# Design review of an antibody Fv against a DNA ligase BRCT domain

The starting design was an antibody Fv modelled against the BRCT domain of DNA ligase from Limosilactobacillus reuteri.

Target sequence: NPDSEWNGRRVVLTGKLTEMTRGEAKSWLENHGAKVTESVSKKTDIVIAGADAGSKLTKAQNLGIDVWNEQQFSQAMKEEQ

Starting design: VH: EVKLVESEGGLVQPGSSMKFSCTASGFTLTNYDMAWVRQVPGKGLEWVANIYSYTGKKDYLDSLKSRFIISRDNAKNILYLQMSSLKSEDTATYYCARLFGPFIFRYWGQGTTLTVSS VL: DIVMTQSQKFMSTSVGDRVSVTCKASQNVDDRFAWYQQKPGQSPKALIYSISNRASGVPDRFTGSGSGTDFTLTINNVQSEDLAYFCQQYYEQTFTFGGGTKLEIK

Predicted complex (target, then binder):
């Protein structure tokens, strides 16, 4: 969706989500134009961190990447609808 | 509807203190990274401070960090900017803003004007 | 500090024209680059992020291009409300804005 706020955003998912699976989150993001990747880098826009997030969260914090919890993601999804 | 409304501005003397509030509606303030940005006559836009949702960390423009404090009241859904030891160069229109993604100022309030003049 | 330079403070144009607003960063900012629009009496509005991605609700007559240090906002079909444009970098947790370019519309 080229008019989405997510279009072109590079997103990493980490940890366990409670309101959806990571696969569902990935599909939603990709349907809204985001680029979901497995690795955190300086080019990552947002890391969405669920429970028990591991080294990807630590790397995001060390690189100064914006980190969102599941509640922030759920709210942003609602705003897109 | 996302809405941000800054408190009334004013005219103050150098050395004074001032506190702006920003009332957020249409969203829960603590779920978003928030910022203050000011528009300085003749110099344009200047970032002032951020408060990050996930960590609660506060970042400031280096030249302001000894005099300016960003804070929030989660129960009232209000963002604050406390300014002390005001100088004439602090004269500006101050905007609160909600960020989206890495540091894009996506939603802005209407702005409130501070004038620091003797 | 990363300095963002918009070398033209004012640009004369007419309704219907195509205009290019430029911005130069003092160092490479990758794609951590945005454009903002400000109409008279209004607060700034995010227009373009990540060099070329239009923010939600922004018409396709606005396009962003460039890379690294040199960035361009192209405005097709200039309208009477198109007034001021500011660039912004957000590289490595720093934020600076250009001085702005104001369109003087005939």
């Amino acid at each position: 969706n080229p008019d989405s706020e997510w279009n072109g955003r590079r997103v990493v998912l980490t940890g366990k989500l409670t309101e959806m699976t990571r696969g569902e989150a990935k599909s939603w993001l990709e349907n809204h134009g985001a680029k979901v990747t497995e690795s955190v880098s300086k080019k990552t826009d947002i890391v969405i961190a669920g429970a028990d997030a591991g080294s990807k969260l630590t790397k995001a914090q060390n690189l100064g990447i914006d980190v969102w919890n599941e509640q922030q993601f759920s709210q942003a999804m609602k705003e897109e609808q | 509807e996302v809405k941000l409304v800054e408190s009334e501005g004013g005219l103050v003397q150098p050395g004074s203190s001032m506190k702006f509030s920003c009332t957020a509606s249409g969203f829960t303030l603590t779920n978003y990274d928030m910022a203050w940005v000011r528009q300085v006559p003749g110099k344009g836009l200047e970032w002032v401070a951020n408060i990050y949702s996930y960590t609660g960390k506060k970042d400031y423009l280096d030249s302001l960090k000894s005099r300016f404090i960003i804070s929030r009241d989660n129960a009232k859904n209000i963002l604050y900017l406390q300014m002390s030891s005001l100088k004439s160069e602090d004269t500006a229109t101050y905007y609160c803003a909600r960020l989206f993604g890495p540091f894009i100022f996506r939603y802005w309030g209407q702005g409130t004007t501070l004038t620091v003049s003797s | 500090d990363i300095v963002m330079t918009q070398s033209q403070k004012f640009m004369s144009t007419s309704v219907g024209d195509r205009v290019s607003v430029t911005c130069k960063a003092s160092q490479n900012v990758d794609d951590r680059f945005a454009w903002y629009q400000q109409k008279p009496g209004q607060s700034p509005k995010a227009l373009i992020y990540s060099i070329s991605n239009r923010a939600s609700g922004v018409p396709d007559r606005f396009t962003g291009s460039g890379s690294g240090t040199d960035f361009t906002l192209t405005i097709n079909n200039v309208q009477s409300e198109d007034l001021a444009y500011f660039c912004q970098q957000y590289y490595e947790q720093t934020f600076t804005f250009g001085g702005g370019t104001k369109l003087e519309i005939k």

All structures and binding outcomes here were computed, not measured. Numbering is sequential along each chain; binder residues carry VH or VL, and unprefixed residues belong to the target.

At the centre, VH F100 lay against E5, W6, R9 and W68. VH Y54 covered V67, W68 and N69, while VH Y32 rested on helix residues Q75 and E79. Salt bridges joined VH R98 to E79, VH R106 to E5, VL D31 to R10, VL R32 to D45 and VL E92 to K42. Each mutant was made from and compared with the baseline, the best design up to that point.

## The CDR3 loops

The first mutant combined P to K at VH position 102 with Q to Y at VL position 93. The proline had grazed D45, and the glutamine had rested on G64. Predicted affinity was essentially unchanged, and neither replacement was kept. Both new residues hydrogen-bonded to the G64 backbone, and the lysine lay against D66, but these additions brought no net benefit.

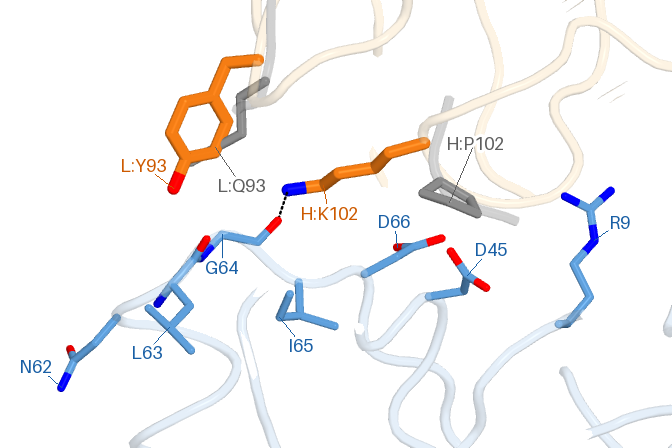
P to K at VH position 102 and Q to Y at VL position 93, with old side chains gray, new ones orange and target residues, including G64 and D66, blue. In every panel, a dashed line is a polar contact in that particular model; the description keeps to bonds found in a majority of the models.

Q to N at VL position 93 came with T to P at VL position 94. The glutamine had touched G64, whereas the threonine had no stable contact. This mutant ranked worse. Neither new residue engaged the target, and VL E92 lost its salt bridge to K42, suggesting a disturbed CDR-L3.

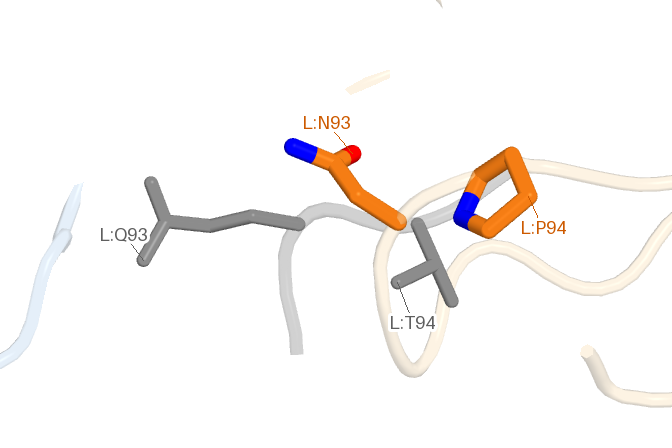
Q to N at VL position 93 and T to P at VL position 94, with the old binder overlaid on the new pose.

P to K at VH position 102, beside D45, was next paired with R to H at VH position 106, where arginine had bridged to E5. The ranking hardly moved, so the baseline stayed. Lysine again reached G64 and D66, while histidine touched E5 without a salt bridge. The effects may have been small or may have cancelled.

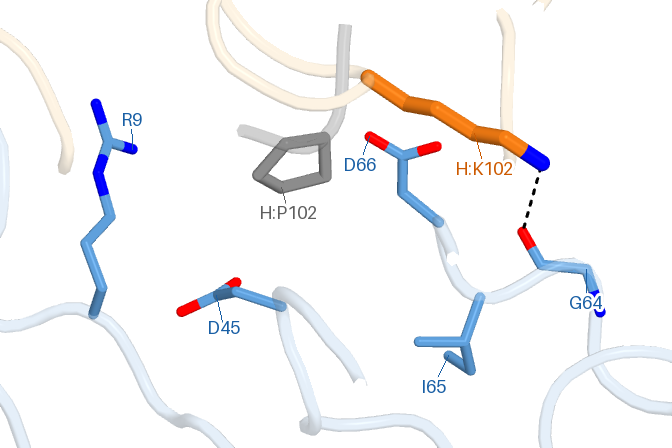
P to K at VH position 102, near target D45, G64 and D66.

## The VL framework

Y to V at VL position 49 removed a ring that lay against R9 and hydrogen-bonded to the N7 backbone. Predicted binding was about the same, and tyrosine was retained. Valine made no lasting contact, but VL S50 gained a hydrogen bond to R9 and VH F103 reached I46, perhaps compensating.

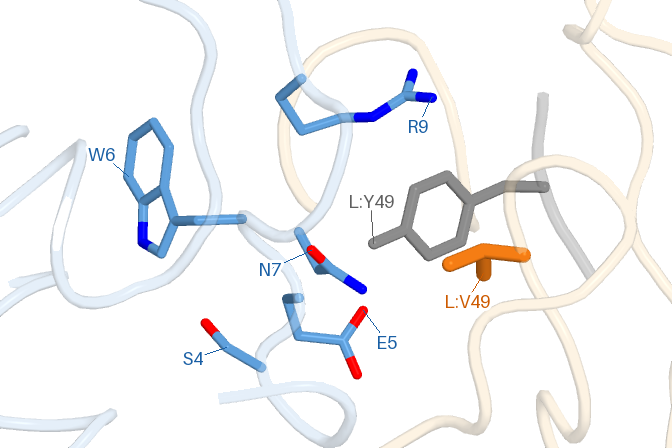
Y to V at VL position 49, near target N7 and R9.

## The VH loops around D66 and W68

D to L at VH position 33 accompanied Y to I at VH position 54. The aspartate had sat near the like-charged D66, and the tyrosine had covered V67, W68 and N69. The pair was predicted to impair binding. Leucine found no partner, isoleucine exchanged N69 for Q72, and the pose shifted, separating VH R98 from E79. That rearrangement probably outweighed any relief of charge repulsion.

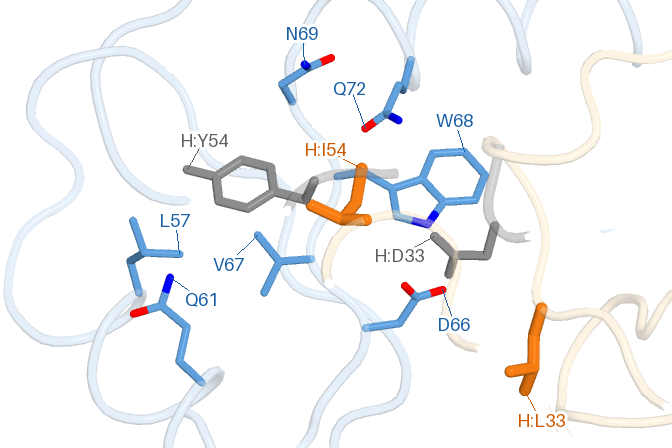
D to L at VH position 33 and Y to I at VH position 54, near target D66, V67 and W68.

P to R at VH position 102 was made with F to L at VH position 103. The proline had only brushed D45, and the phenylalanine had no consistent contact. Predicted affinity was higher, and this mutant became the baseline. Arginine hydrogen-bonded to the G64 backbone and lay along D66, adding a salt bridge that lysine had not made. Leucine settled against R9 and D45, and VH F100 reached I46. Either replacement could have contributed.

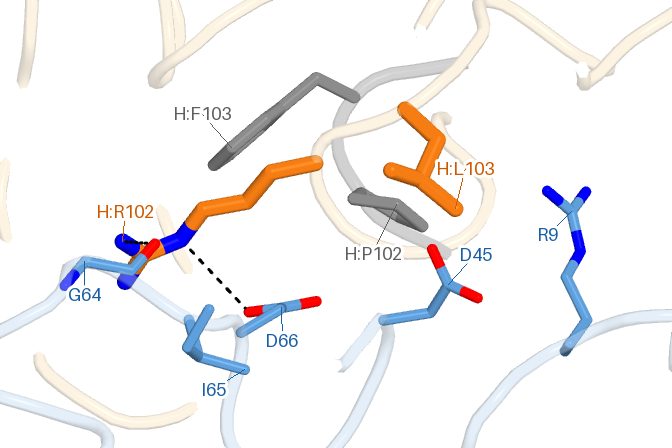
P to R at VH position 102 and F to L at VH position 103, near target R9, D45, G64 and D66.

Another mutant joined G to P at VH position 101 with R to K at VL position 32. The glycine had skimmed D66 and W68; the arginine had bridged to D45 and hydrogen-bonded to the K42 and T44 backbones. The predicted loss was large. Lysine kept only the salt bridge, while proline met R9 and VH F100 lost R9 and I46. Both the missing guanidinium group and a stiffer CDR-H3 were plausible causes.

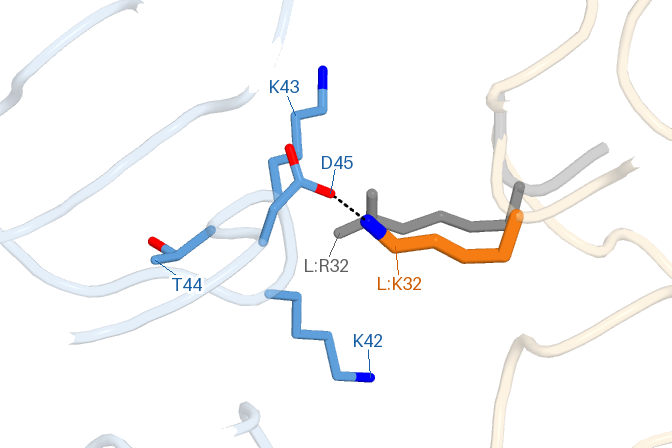
R to K at VL position 32, near target K42, K43, T44 and D45.

Y to D at VH position 54 came with F to Y at VH position 100. In this baseline, the tyrosine had covered L57, V67, W68 and N69, and the phenylalanine E5, W6, R9, I46 and W68. The mutant ranked far worse. Its pose was too uncertain to assign contacts. Placing a charge or a hydroxyl against these partly hydrophobic surfaces may have been costly, but the effects could not be separated.

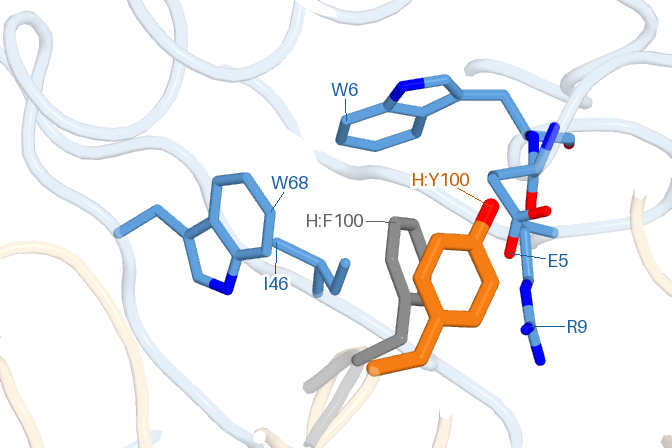
F to Y at VH position 100, overlaid on the earlier design's pose near target W6, R9, I46 and W68.

## CDR-H1 and the target helix

F to Y at VH position 27 added a hydroxyl to a ring at the fringe of Q75 and E79. It produced a predicted gain and was carried forward. The tyrosine remained just as peripheral, although VH Y32 regained its packing against E79. Indirect support of the loop was possible, but the direct contacts did not explain the result.

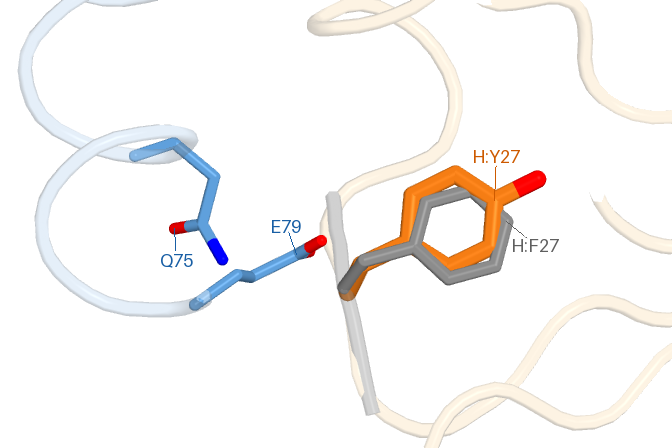
F to Y at VH position 27, near target Q75 and E79.

N to F at VH position 31 was combined with R to A at VH position 106. The asparagine had hydrogen-bonded to Q72 through its backbone, and the arginine had paired with E5. The mutant was predicted to bind better, and both replacements entered the baseline. Phenylalanine preserved the backbone bond and spread over Q71 and Q75, while VH Y32 gained W68. Alanine scarcely reached E5. Better coverage of the helix may have outweighed the lost salt bridge, though neither replacement was tested alone.

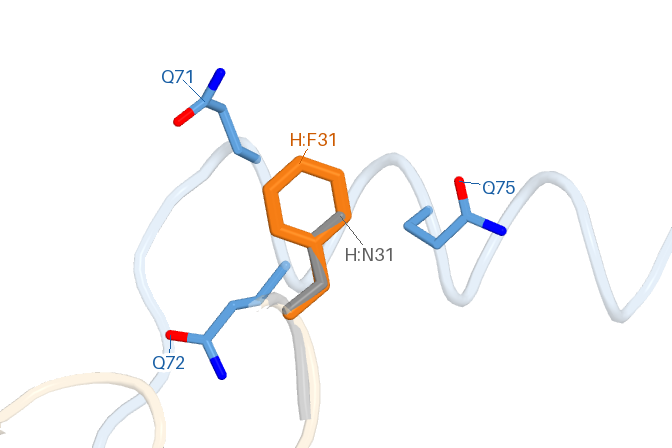
N to F at VH position 31, near target Q71, Q72 and Q75.

## The CDR-H3 tip and its neighbours

R to P at VH position 102 restored the starting residue where arginine had engaged G64 and D66. Predicted affinity was much lower. Proline merely grazed D45, VH Y54 lost L57, and VH F100 lost I46. This single replacement isolated the arginine's contribution, which seemed to include seating the nearby aromatic residues.

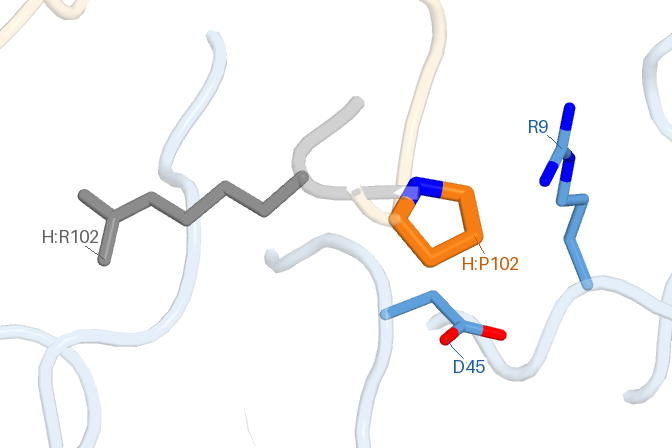
R to P at VH position 102, near target R9 and D45, with the old binder overlaid on the new pose.

F to Y at VH position 31 was tested with G to P at VH position 101. The phenylalanine had covered Q71 and Q75, and the glycine had lightly touched D66 and W68. This combination was predicted to bind far worse. Tyrosine kept Q75 and the backbone bond to Q72 but lost Q71. Proline met I46 and W68 and bonded through its backbone to R9, while VH F100 lost I46 and VH R102 stopped packing against D66. The new contacts apparently came at the neighbours' expense.

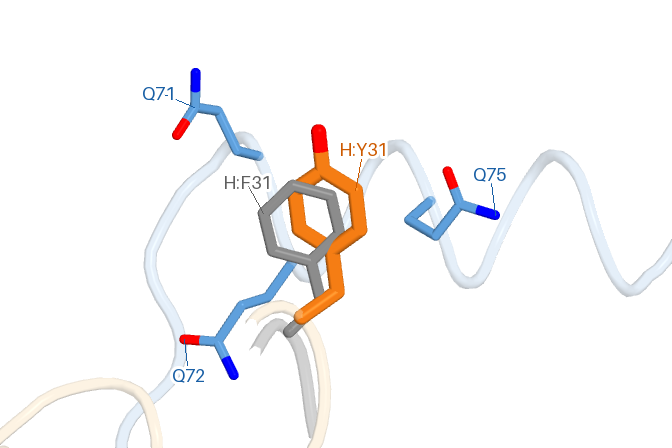
F to Y at VH position 31, near target Q71, Q72 and Q75.

G to P at VH position 101, at the edge of D66 and W68, was then made alone. It ranked worse. Proline pressed against I46, D66 and W68 and made a backbone hydrogen bond to R9, but VH S53 lost Q72, VH Y54 lost W68 and VH F100 no longer packed against R9. Glycine's small size or flexibility probably let those residues settle. The milder loss also suggested that tyrosine at VH position 31 had added to the preceding mutant's penalty.

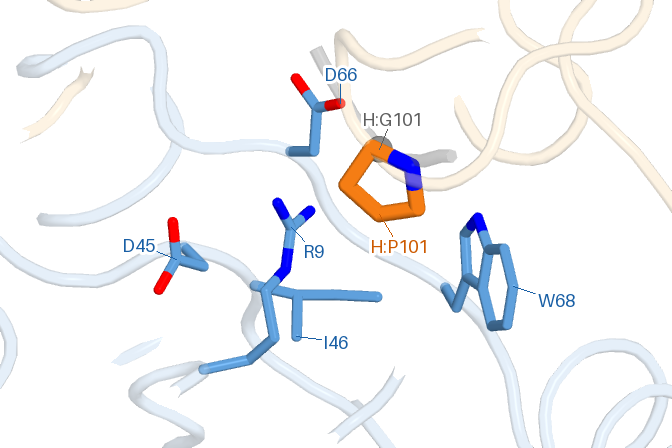
G to P at VH position 101, near target R9, I46, D66 and W68.

Y to N at VH position 52 accompanied R to P at VH position 102. The tyrosine had only skirted D66, whereas the arginine had held both D66 and G64. A large predicted loss followed. Asparagine stayed marginal, proline rested on D45, and the packing against L57 and I46 again disappeared. Removing the arginine was probably sufficient, leaving the asparagine's effect unresolved.

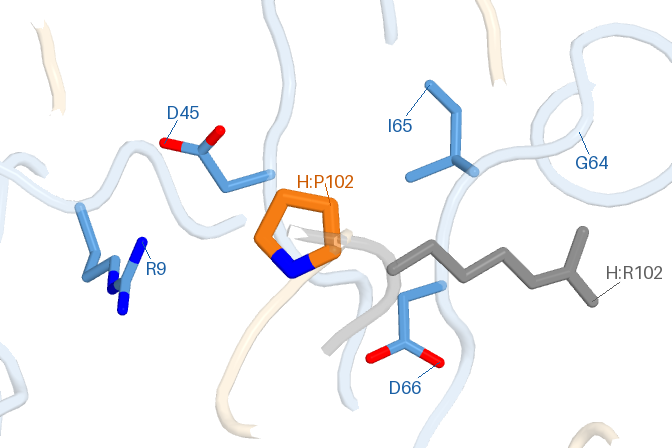
R to P at VH position 102, near target D45, G64 and D66.

D to N at VH position 33 was paired with A to L at VL position 55. The aspartate had faced the negative charge of D66, and the alanine had brushed D3. Together they were predicted to impair binding severely. Asparagine hydrogen-bonded to D66, but VH R102 lost its salt bridge there, and packing against L57 and I46 was lost too. Leucine had no stable contact. Competition for D66 or the leucine's bulk could have unsettled the interface.

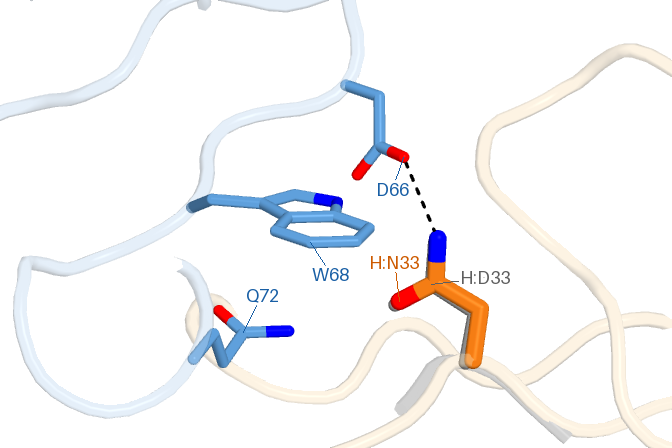
D to N at VH position 33, near target D66, W68 and Q72.

## The whole interface

The best design carried VH Y27, F31, R102, L103 and A106, all on the heavy chain, with VL unchanged. It ranked far better than the start, and its interface was predicted with confidence.

Final design: VH: EVKLVESEGGLVQPGSSMKFSCTASGYTLTFYDMAWVRQVPGKGLEWVANIYSYTGKKDYLDSLKSRFIISRDNAKNILYLQMSSLKSEDTATYYCARLFGRLIFAYWGQGTTLTVSS VL: DIVMTQSQKFMSTSVGDRVSVTCKASQNVDDRFAWYQQKPGQSPKALIYSISNRASGVPDRFTGSGSGTDFTLTINNVQSEDLAYFCQQYYEQTFTFGGGTKLEIK

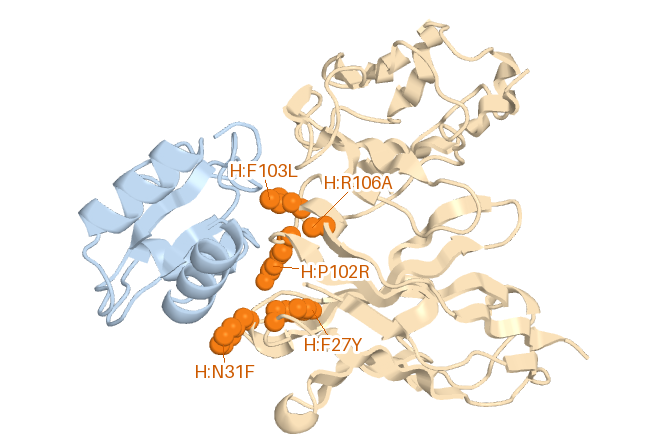
The final complex, with the target pale blue, the binder pale orange and side chains that differ from the start as orange spheres.

The predictions favored an aromatic core, with VH F100 against W6, I46 and W68 and VH Y54 over L57 and V67 to N69. Beside it, they favored glycine at VH position 101 and arginine at VH position 102, reaching D66 and the G64 backbone. Single replacements supported those two choices and VH Y27. Hydrophobic VH F31 on the helix and VH L103 against R9 and D45 had support only from paired replacements.

At the rim, VL Y49 and the salt bridge to E5 appeared dispensable, whereas mutants that weakened the polar contacts of VL R32 or VL E92 ranked lower. The predictions disfavored proline at VH positions 101 and 102 and, less cleanly, a more polar aromatic core or removal of VH D33 despite its apparent charge conflict. Above all, they favored adding contacts without displacing the central aromatic residues or the arginine on D66.